# A minibinder for the acidic face of an acyl carrier protein

A surface that mixes carboxylates with exposed hydrocarbon poses a double problem. A partner has to cover the nonpolar side chains without stripping water from acidic groups that it cannot pair with. The target here, an acyl carrier protein from Candidatus Staskawiczbacteria, presents such a surface, and the binder was a 90-residue miniprotein. All structures and binding outcomes described here were computed, and none was measured.

Target sequence: MAADSIQERVIAKICEYFGKEREEVTPETRFREDVLADSLDTVEIIMELEEEFGINLSDDVVEKIRTVGQAAEQVAIAVAIASKKTE

Starting binder sequence: QPLGPIMALRIMVVGRRLIRAGELGPVTAPVKKGEGTLLVAFDPIKQDDKYYYVTARIYDPESNESMTVRMVLDKKNLRLVSSEVTIRKQ

Folding the sequences together gives this model.
Amino acid sequence: MAADSIQERVIAKICEYFGKEREEVTPETRFREDVLADSLDTVEIIMELEEEFGINLSDDVVEKIRTVGQAAEQVAIAVAIASKKTE
Amino acid sequence: QPLGPIMALRIMVVGRRLIRAGELGPVTAPVKKGEGTLLVAFDPIKQDDKYYYVTARIYDPESNESMTVRMVLDKKNLRLVSSEVTIRKQ
Repeated sequence: MAADSIQERVIAKICEYFGKEREEVTPETRFREDVLADSLDTVEIIMELEEEFGINLSDDVVEKIRTVGQAAEQVAIAVAIASKKTE
Repeated sequence: QPLGPIMALRIMVVGRRLIRAGELGPVTAPVKKGEGTLLVAFDPIKQDDKYYYVTARIYDPESNESMTVRMVLDKKNLRLVSSEVTIRKQ
């Protein structure tokens, strides 16, 4: 799965979760400062991404995610790792 | 190592998802009116084909007591099959 495709799916899910239009969310969008998400909401969307893509992100990684683009990057990395194990 | 803040938040999310689905009432960050806030944490959620196995840890800072709530929920109908509360003083 291409990284650009993963990023669009991540953005779409974030828009759906927060009730945002696609144009309101970019990779630079910050969960806390721009979306005004609290920590519980942010972790909830991360868990929904884990479920959609069939991956697990370590707690150390999740703790460092501040923007939409960072979330998409970590999802893409984890998807790539998971693909390698099934080969 | 001890449970970190992200683990705590993951546990609270599971509780909130279950409450939104009408599956379990006390697992979203409950707030006691006039008495302060309970701190709620769960162990990692376990499950099989039929059940959710949910352990919630609840800390009351006013009494300095910890509680563990272990629950088994039927995944199909979300019935609480069993629950157990253990009070710990440490």

The binder met the target through helix 1. Its I6, L9, M12 and V13 made nonpolar contacts, with target L40, V43 and M47 in the middle of the site, while its R10, R16, R17 and R20 paired with surrounding acidic residues. Each mutant was made from, and compared with, the best design so far, called the reference. Mutations always refer to the binder.

## Helix 1 and the acidic rim

The double mutant R10Q/R16Y was predicted to impair binding severely. Binder R10 had formed salt bridges with target E50 and D59, hydrogen-bonded to the L57 backbone and lain against V43 and M47. Binder R16 had bridged target D41 and E44 and touched L40. With both charges gone, no reliable pose emerged, and the damage could not be apportioned between the mutations.

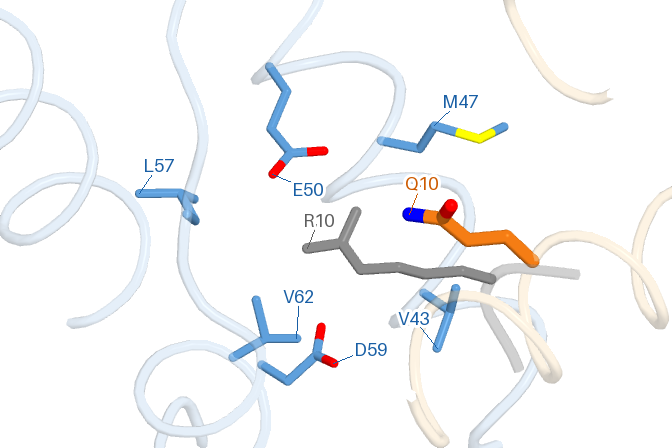
R10Q near target E50, L57 and D59, with the old side chain in gray, the new one in orange and target residues in blue. Dashes in these pictures mark polar contacts in a single prediction; only those that persist from model to model count as bonds in the text.

With R10E alone, the modelled interface deteriorated sharply. The binder could no longer be placed with confidence. A carboxylate between target E50 and D59 would presumably be repelled, and it could not donate arginine's hydrogen bond to the L57 backbone.

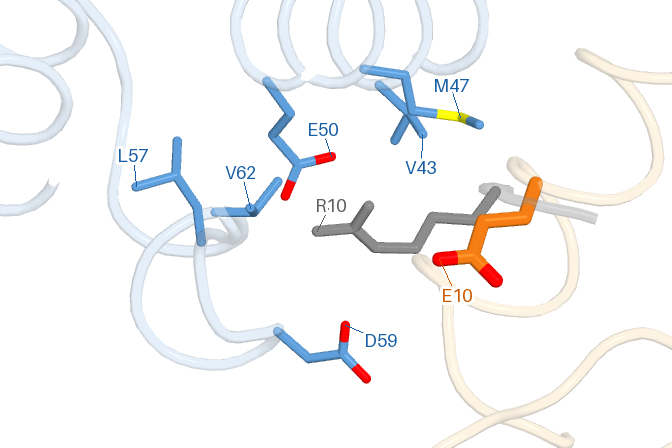
R10E with target V43, M47, E50, L57 and D59.

Together, L9A and R79K were predicted to boost binding greatly, and this mutant became the reference. Binder L9 had touched target S39, L40 and V43, whereas alanine reached only V43. Loop position 79 made no lasting contact as either arginine or lysine. Elsewhere, binder R17 gained a salt bridge to target E44 and binder V13 lost touch with V43. The helix may have settled differently, but neither mutation could be credited separately.

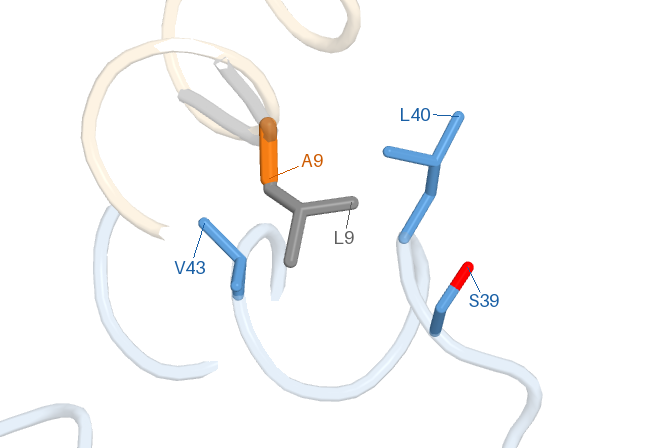
L9A beside target S39, L40 and V43.

## Strand 2, position 9 and the loop at 35

A41P left predicted binding essentially unchanged and was not kept. This position in binder strand 2 had no persistent contact with the target before or after, which may explain the indifference.

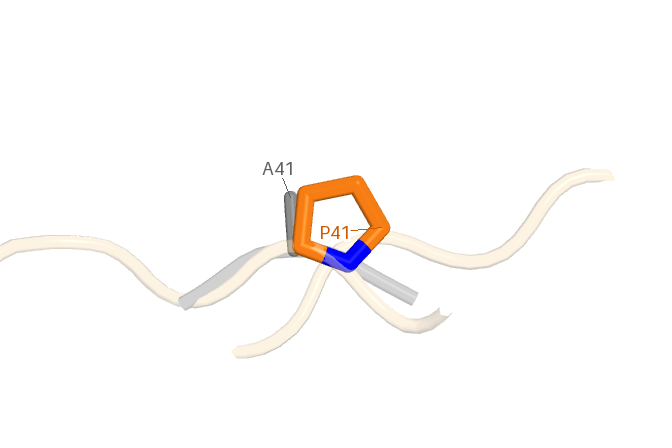
A41P, with no target residue near enough to be drawn.

A9E was expected neither to help nor to hurt, so alanine stayed. Where alanine had met only target V43, glutamate also lay against L40 and hydrogen-bonded to S39. Those additions may have been offset by the cost of bringing negative charge to an acidic protein.

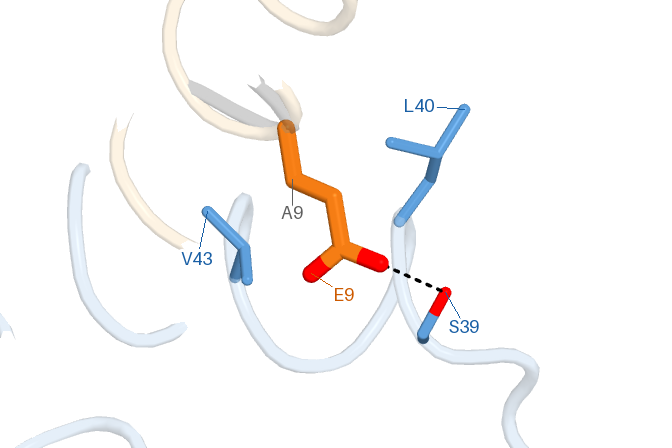
A9E next to target S39, L40 and V43.

E35N was predicted to diminish binding. Neither glutamate nor asparagine at this binder loop position engaged the target consistently, so the contacts offered no explanation.

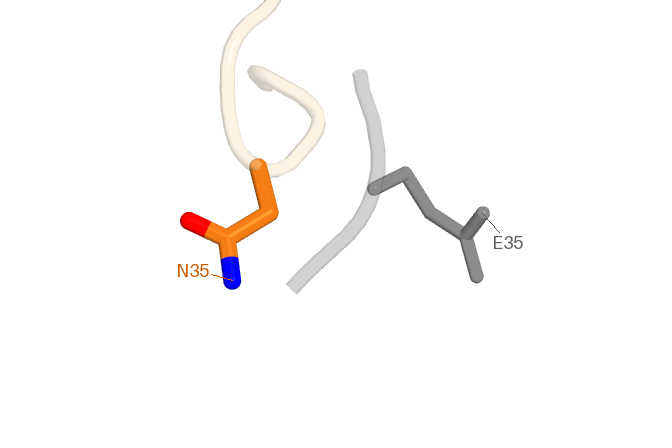
E35N, with the old binder laid onto the new pose and no target residue within drawing range.

## The contact face of helix 1

The V13W/R17L mutant was expected to hurt binding badly. Binder V13 had nestled against target L40, E44 and M47, and binder R17 had paired with E44 and E51. The mutant yielded no dependable pose. Tryptophan may have been too large, and leucine offered nothing to the carboxylates, but the effects were not separated.

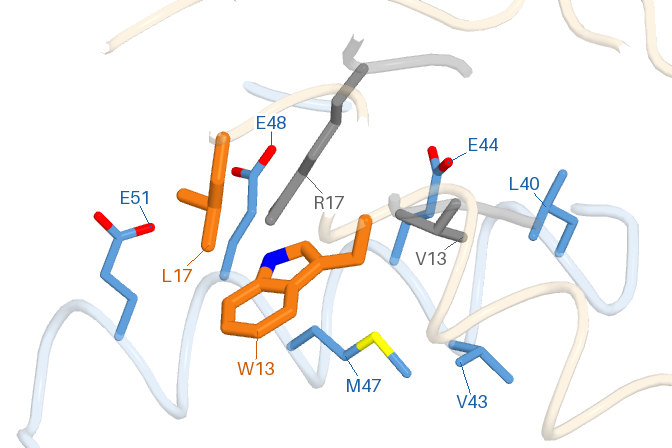
V13W and R17L with target L40, V43, E44, M47, E48 and E51.

Combining I6F with R17A caused a large deterioration of the modelled interface. Phenylalanine kept isoleucine's partners, target D59, V62 and E63, and binder V13 regained V43. Alanine at 17, however, lost the salt bridges to target E44 and E51 and made no stable contact in their place. That loss was a plausible cause, although a poorly fitting ring at 6 remained possible.

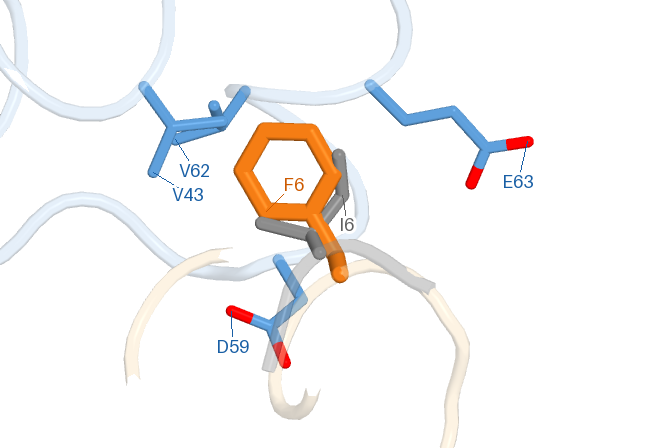
I6F against target V43, D59, V62 and E63.

R10L was predicted to impair binding greatly. The reference arginine had rested on target M47 while holding E50, D59 and the L57 backbone, and leucine gave no trustworthy pose. A hydrocarbon side chain apparently could not stand in for those polar interactions.

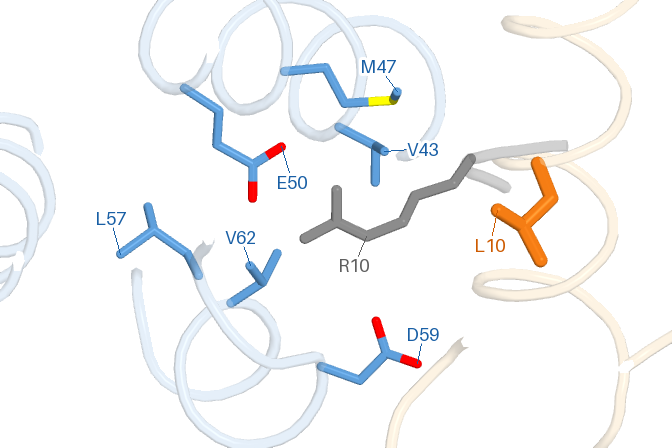
R10L amid target V43, M47, E50, L57 and D59.

R17Q made little difference to the modelled interface and was not carried forward. Glutamine gave up the salt bridges to target E44 and E51 but lay against E44 and hydrogen-bonded to it, while binder R16 lost contact with target L40. A neutral hydrogen-bond donor seemed sufficient at 17.

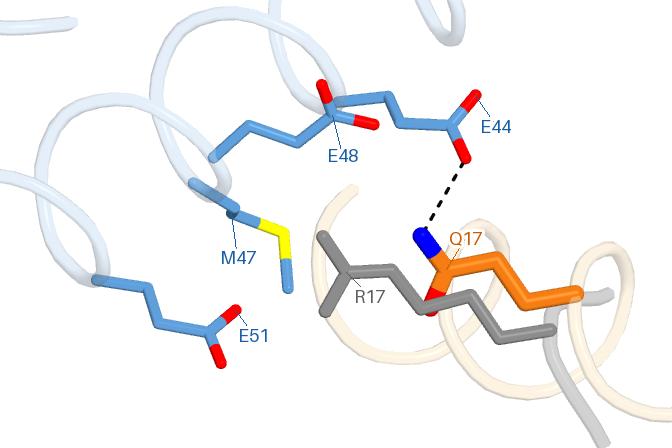
R17Q facing target E44, M47, E48 and E51.

The pair P5Y/V13L was expected to hurt considerably. Binder position 5 only grazed the target, at E63 as proline and at S39 as tyrosine. Leucine at 13 kept valine's contacts with target L40, E44 and M47 and added V43, but binder R17 lost its bridge to E44. The longer side chain may have displaced the helix, though P5Y could also have been responsible.

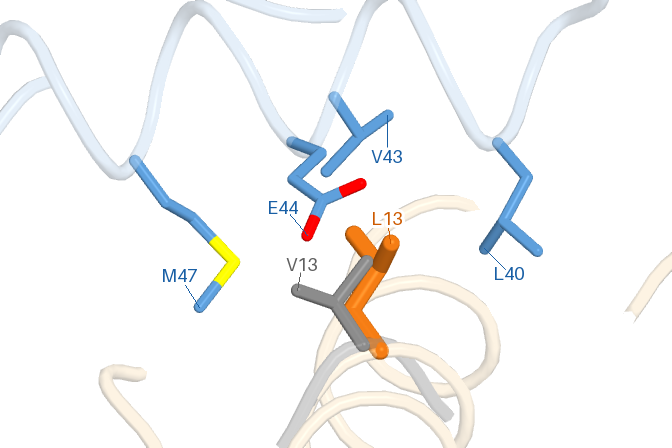
V13L against target L40, V43, E44 and M47.

## The sheet and the helix 1 arginines

With F42P, the modelled interface deteriorated. F42 in binder strand 2 had rested against target L40, and proline no longer did. Losing that nonpolar contact could account for the result, as could disturbing the strand with a residue that lacks a backbone NH.

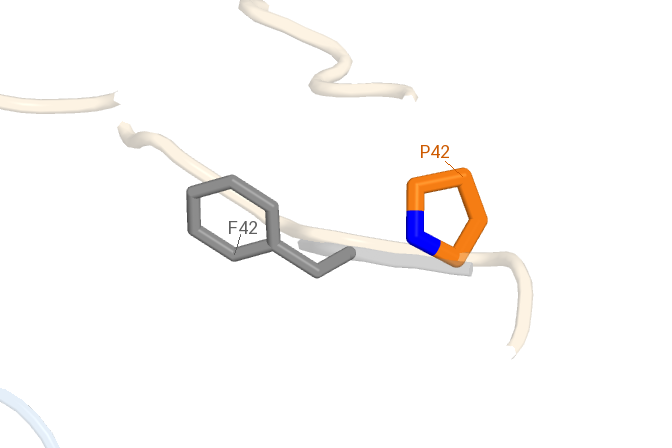
F42P, with the old binder laid onto the new pose and no target residue close enough to appear.

R17N was predicted to bind about as well as the reference, which was retained. Asparagine exchanged the salt bridges to target E44 and E51 for a hydrogen bond to E44. As with glutamine, an amide seemed able to replace the charge.

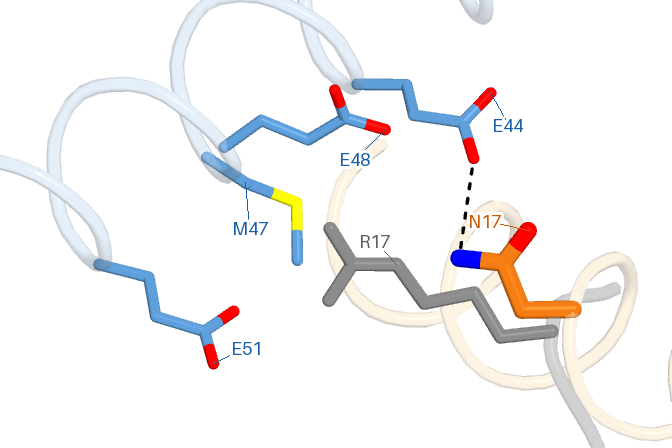
R17N near target E44, M47, E48 and E51.

R10N was predicted to diminish binding drastically. No credible pose was found. Asparagine is neutral and probably too short to span target E50, D59 and the L57 backbone as arginine had, so the amide accepted at 17 did not suffice at 10.

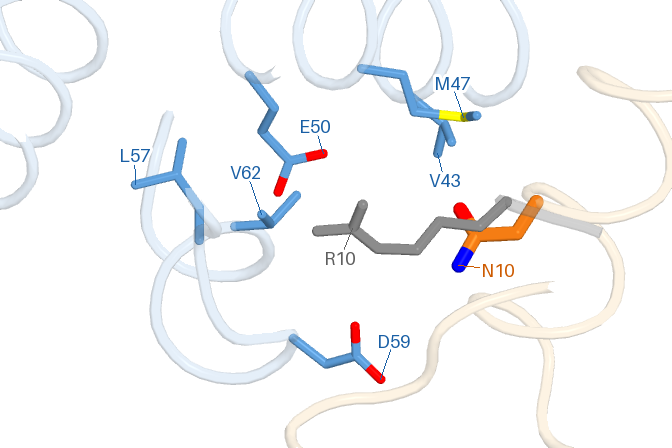
R10N with target V43, M47, E50, L57 and D59.

M71Q was expected to help substantially, and it was carried into a new reference. Neither side chain at this position in binder strand 4 held a contact with the target. Binder K79, however, gained a salt bridge to target D41. The effect therefore appeared indirect, perhaps a shift in the sheet that brought the loop within reach.

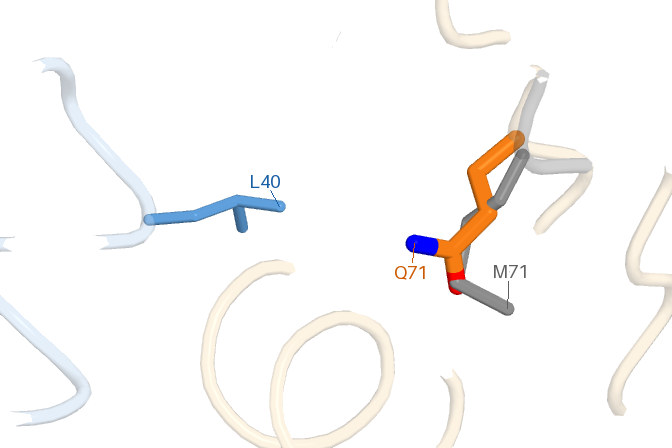
M71Q near target L40, with the old binder laid onto the new pose.

## Helix 1 around target V43 and D59

R10A was predicted to impair binding heavily. Alanine only brushed target V43 and M47, and the links to E50, D59 and the L57 backbone disappeared. The backbone hydrogen bond between binder M7 and target D59 went too, suggesting that R10 also steadied the neighbouring turn of helix against the target.

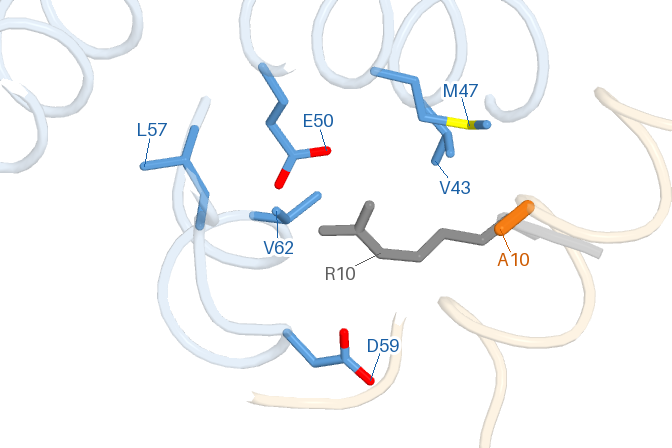
R10A opposite target V43, M47, E50, L57 and D59.

Under M7K/V13F, the modelled interface deteriorated severely. Binder M7 had made its backbone hydrogen bond to target D59, and binder V13 had by then been touching L40, V43, E44 and M47. The mutant could not be positioned reliably. Crowding by phenylalanine would fit the other enlargements at 13, but M7K may have contributed.

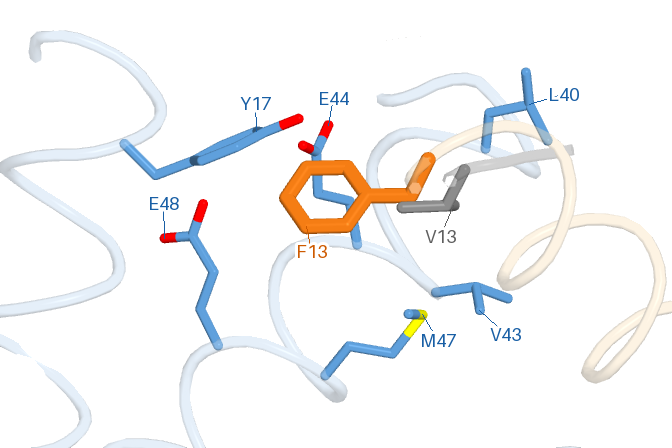
V13F with target L40, V43, E44 and M47, the mutant laid onto the earlier design's pose.

A9L was predicted to improve binding and became the reference. The restored leucine covered target S39, L40 and V43, where alanine had reached only V43, although binder M12 lost contact with L40. Fuller nonpolar coverage was the likely reason. This hinted that the earlier gain from L9A/R79K owed more to R79K, but M71Q had changed the background in between.

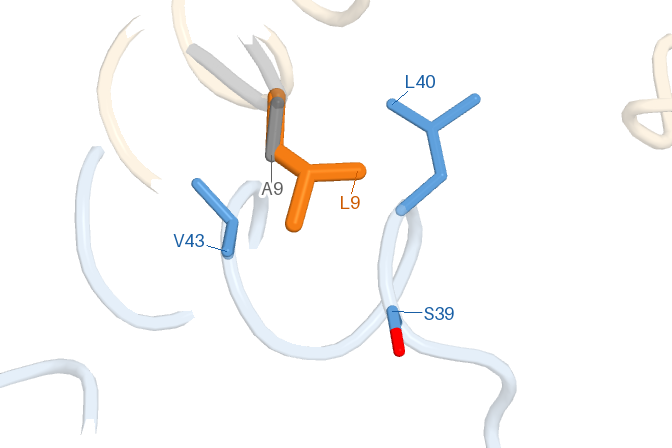
A9L against target S39, L40 and V43.

## The whole interface

The best design overall was this last reference, predicted to bind far better than the start and modelled with a confident interface. It differed from the start only by M71Q and R79K, both outside helix 1.

Final binder sequence: QPLGPIMALRIMVVGRRLIRAGELGPVTAPVKKGEGTLLVAFDPIKQDDKYYYVTARIYDPESNESMTVRQVLDKKNLKLVSSEVTIRKQ

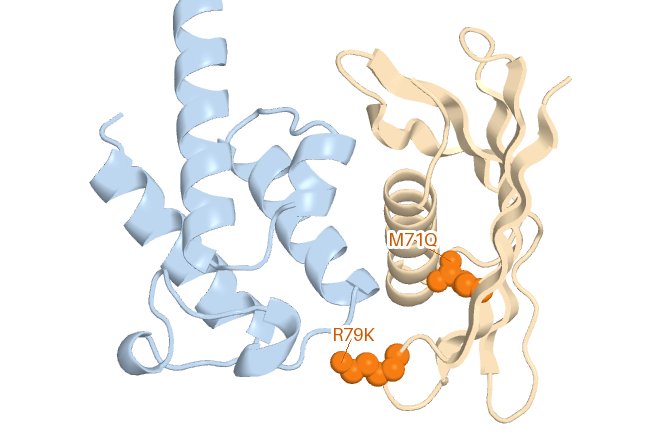
The final complex, with the target in pale blue, the binder in pale orange and the side chains that differ from the start as orange spheres.

## What the target wants

The predictions favor, above all, arginine at binder position 10, where it reaches target E50, D59 and the L57 backbone while lying on M47. Glutamate, leucine, asparagine and alanine were each predicted to be far worse.

Over target L40, V43 and M47, they favor aliphatic side chains: leucine at 9 and a compact valine at 13, with isoleucine at 6 farther along against V62. Larger residues at 6 or 13 appeared only in double mutants, but all of those fared badly.

Along the acidic rim, the favored design paired binder R16 with target D41 and E44, R20 with E44, R17 with E51, and K79 with D41. Position 17 accepted a neutral amide that hydrogen-bonded to E44, whereas nonpolar residues there, tried only alongside other mutations, accompanied large predicted losses.

Beyond the helix, the predictions favor glutamine at 71, phenylalanine over proline at 42, and glutamate over asparagine at 35. In the final model, binder E35 and K32 hydrogen-bonded to target N56, and K32 also to the I55 backbone. The main things to avoid are replacing R10, adding bulk at 13 and leaving the target's carboxylates without polar partners.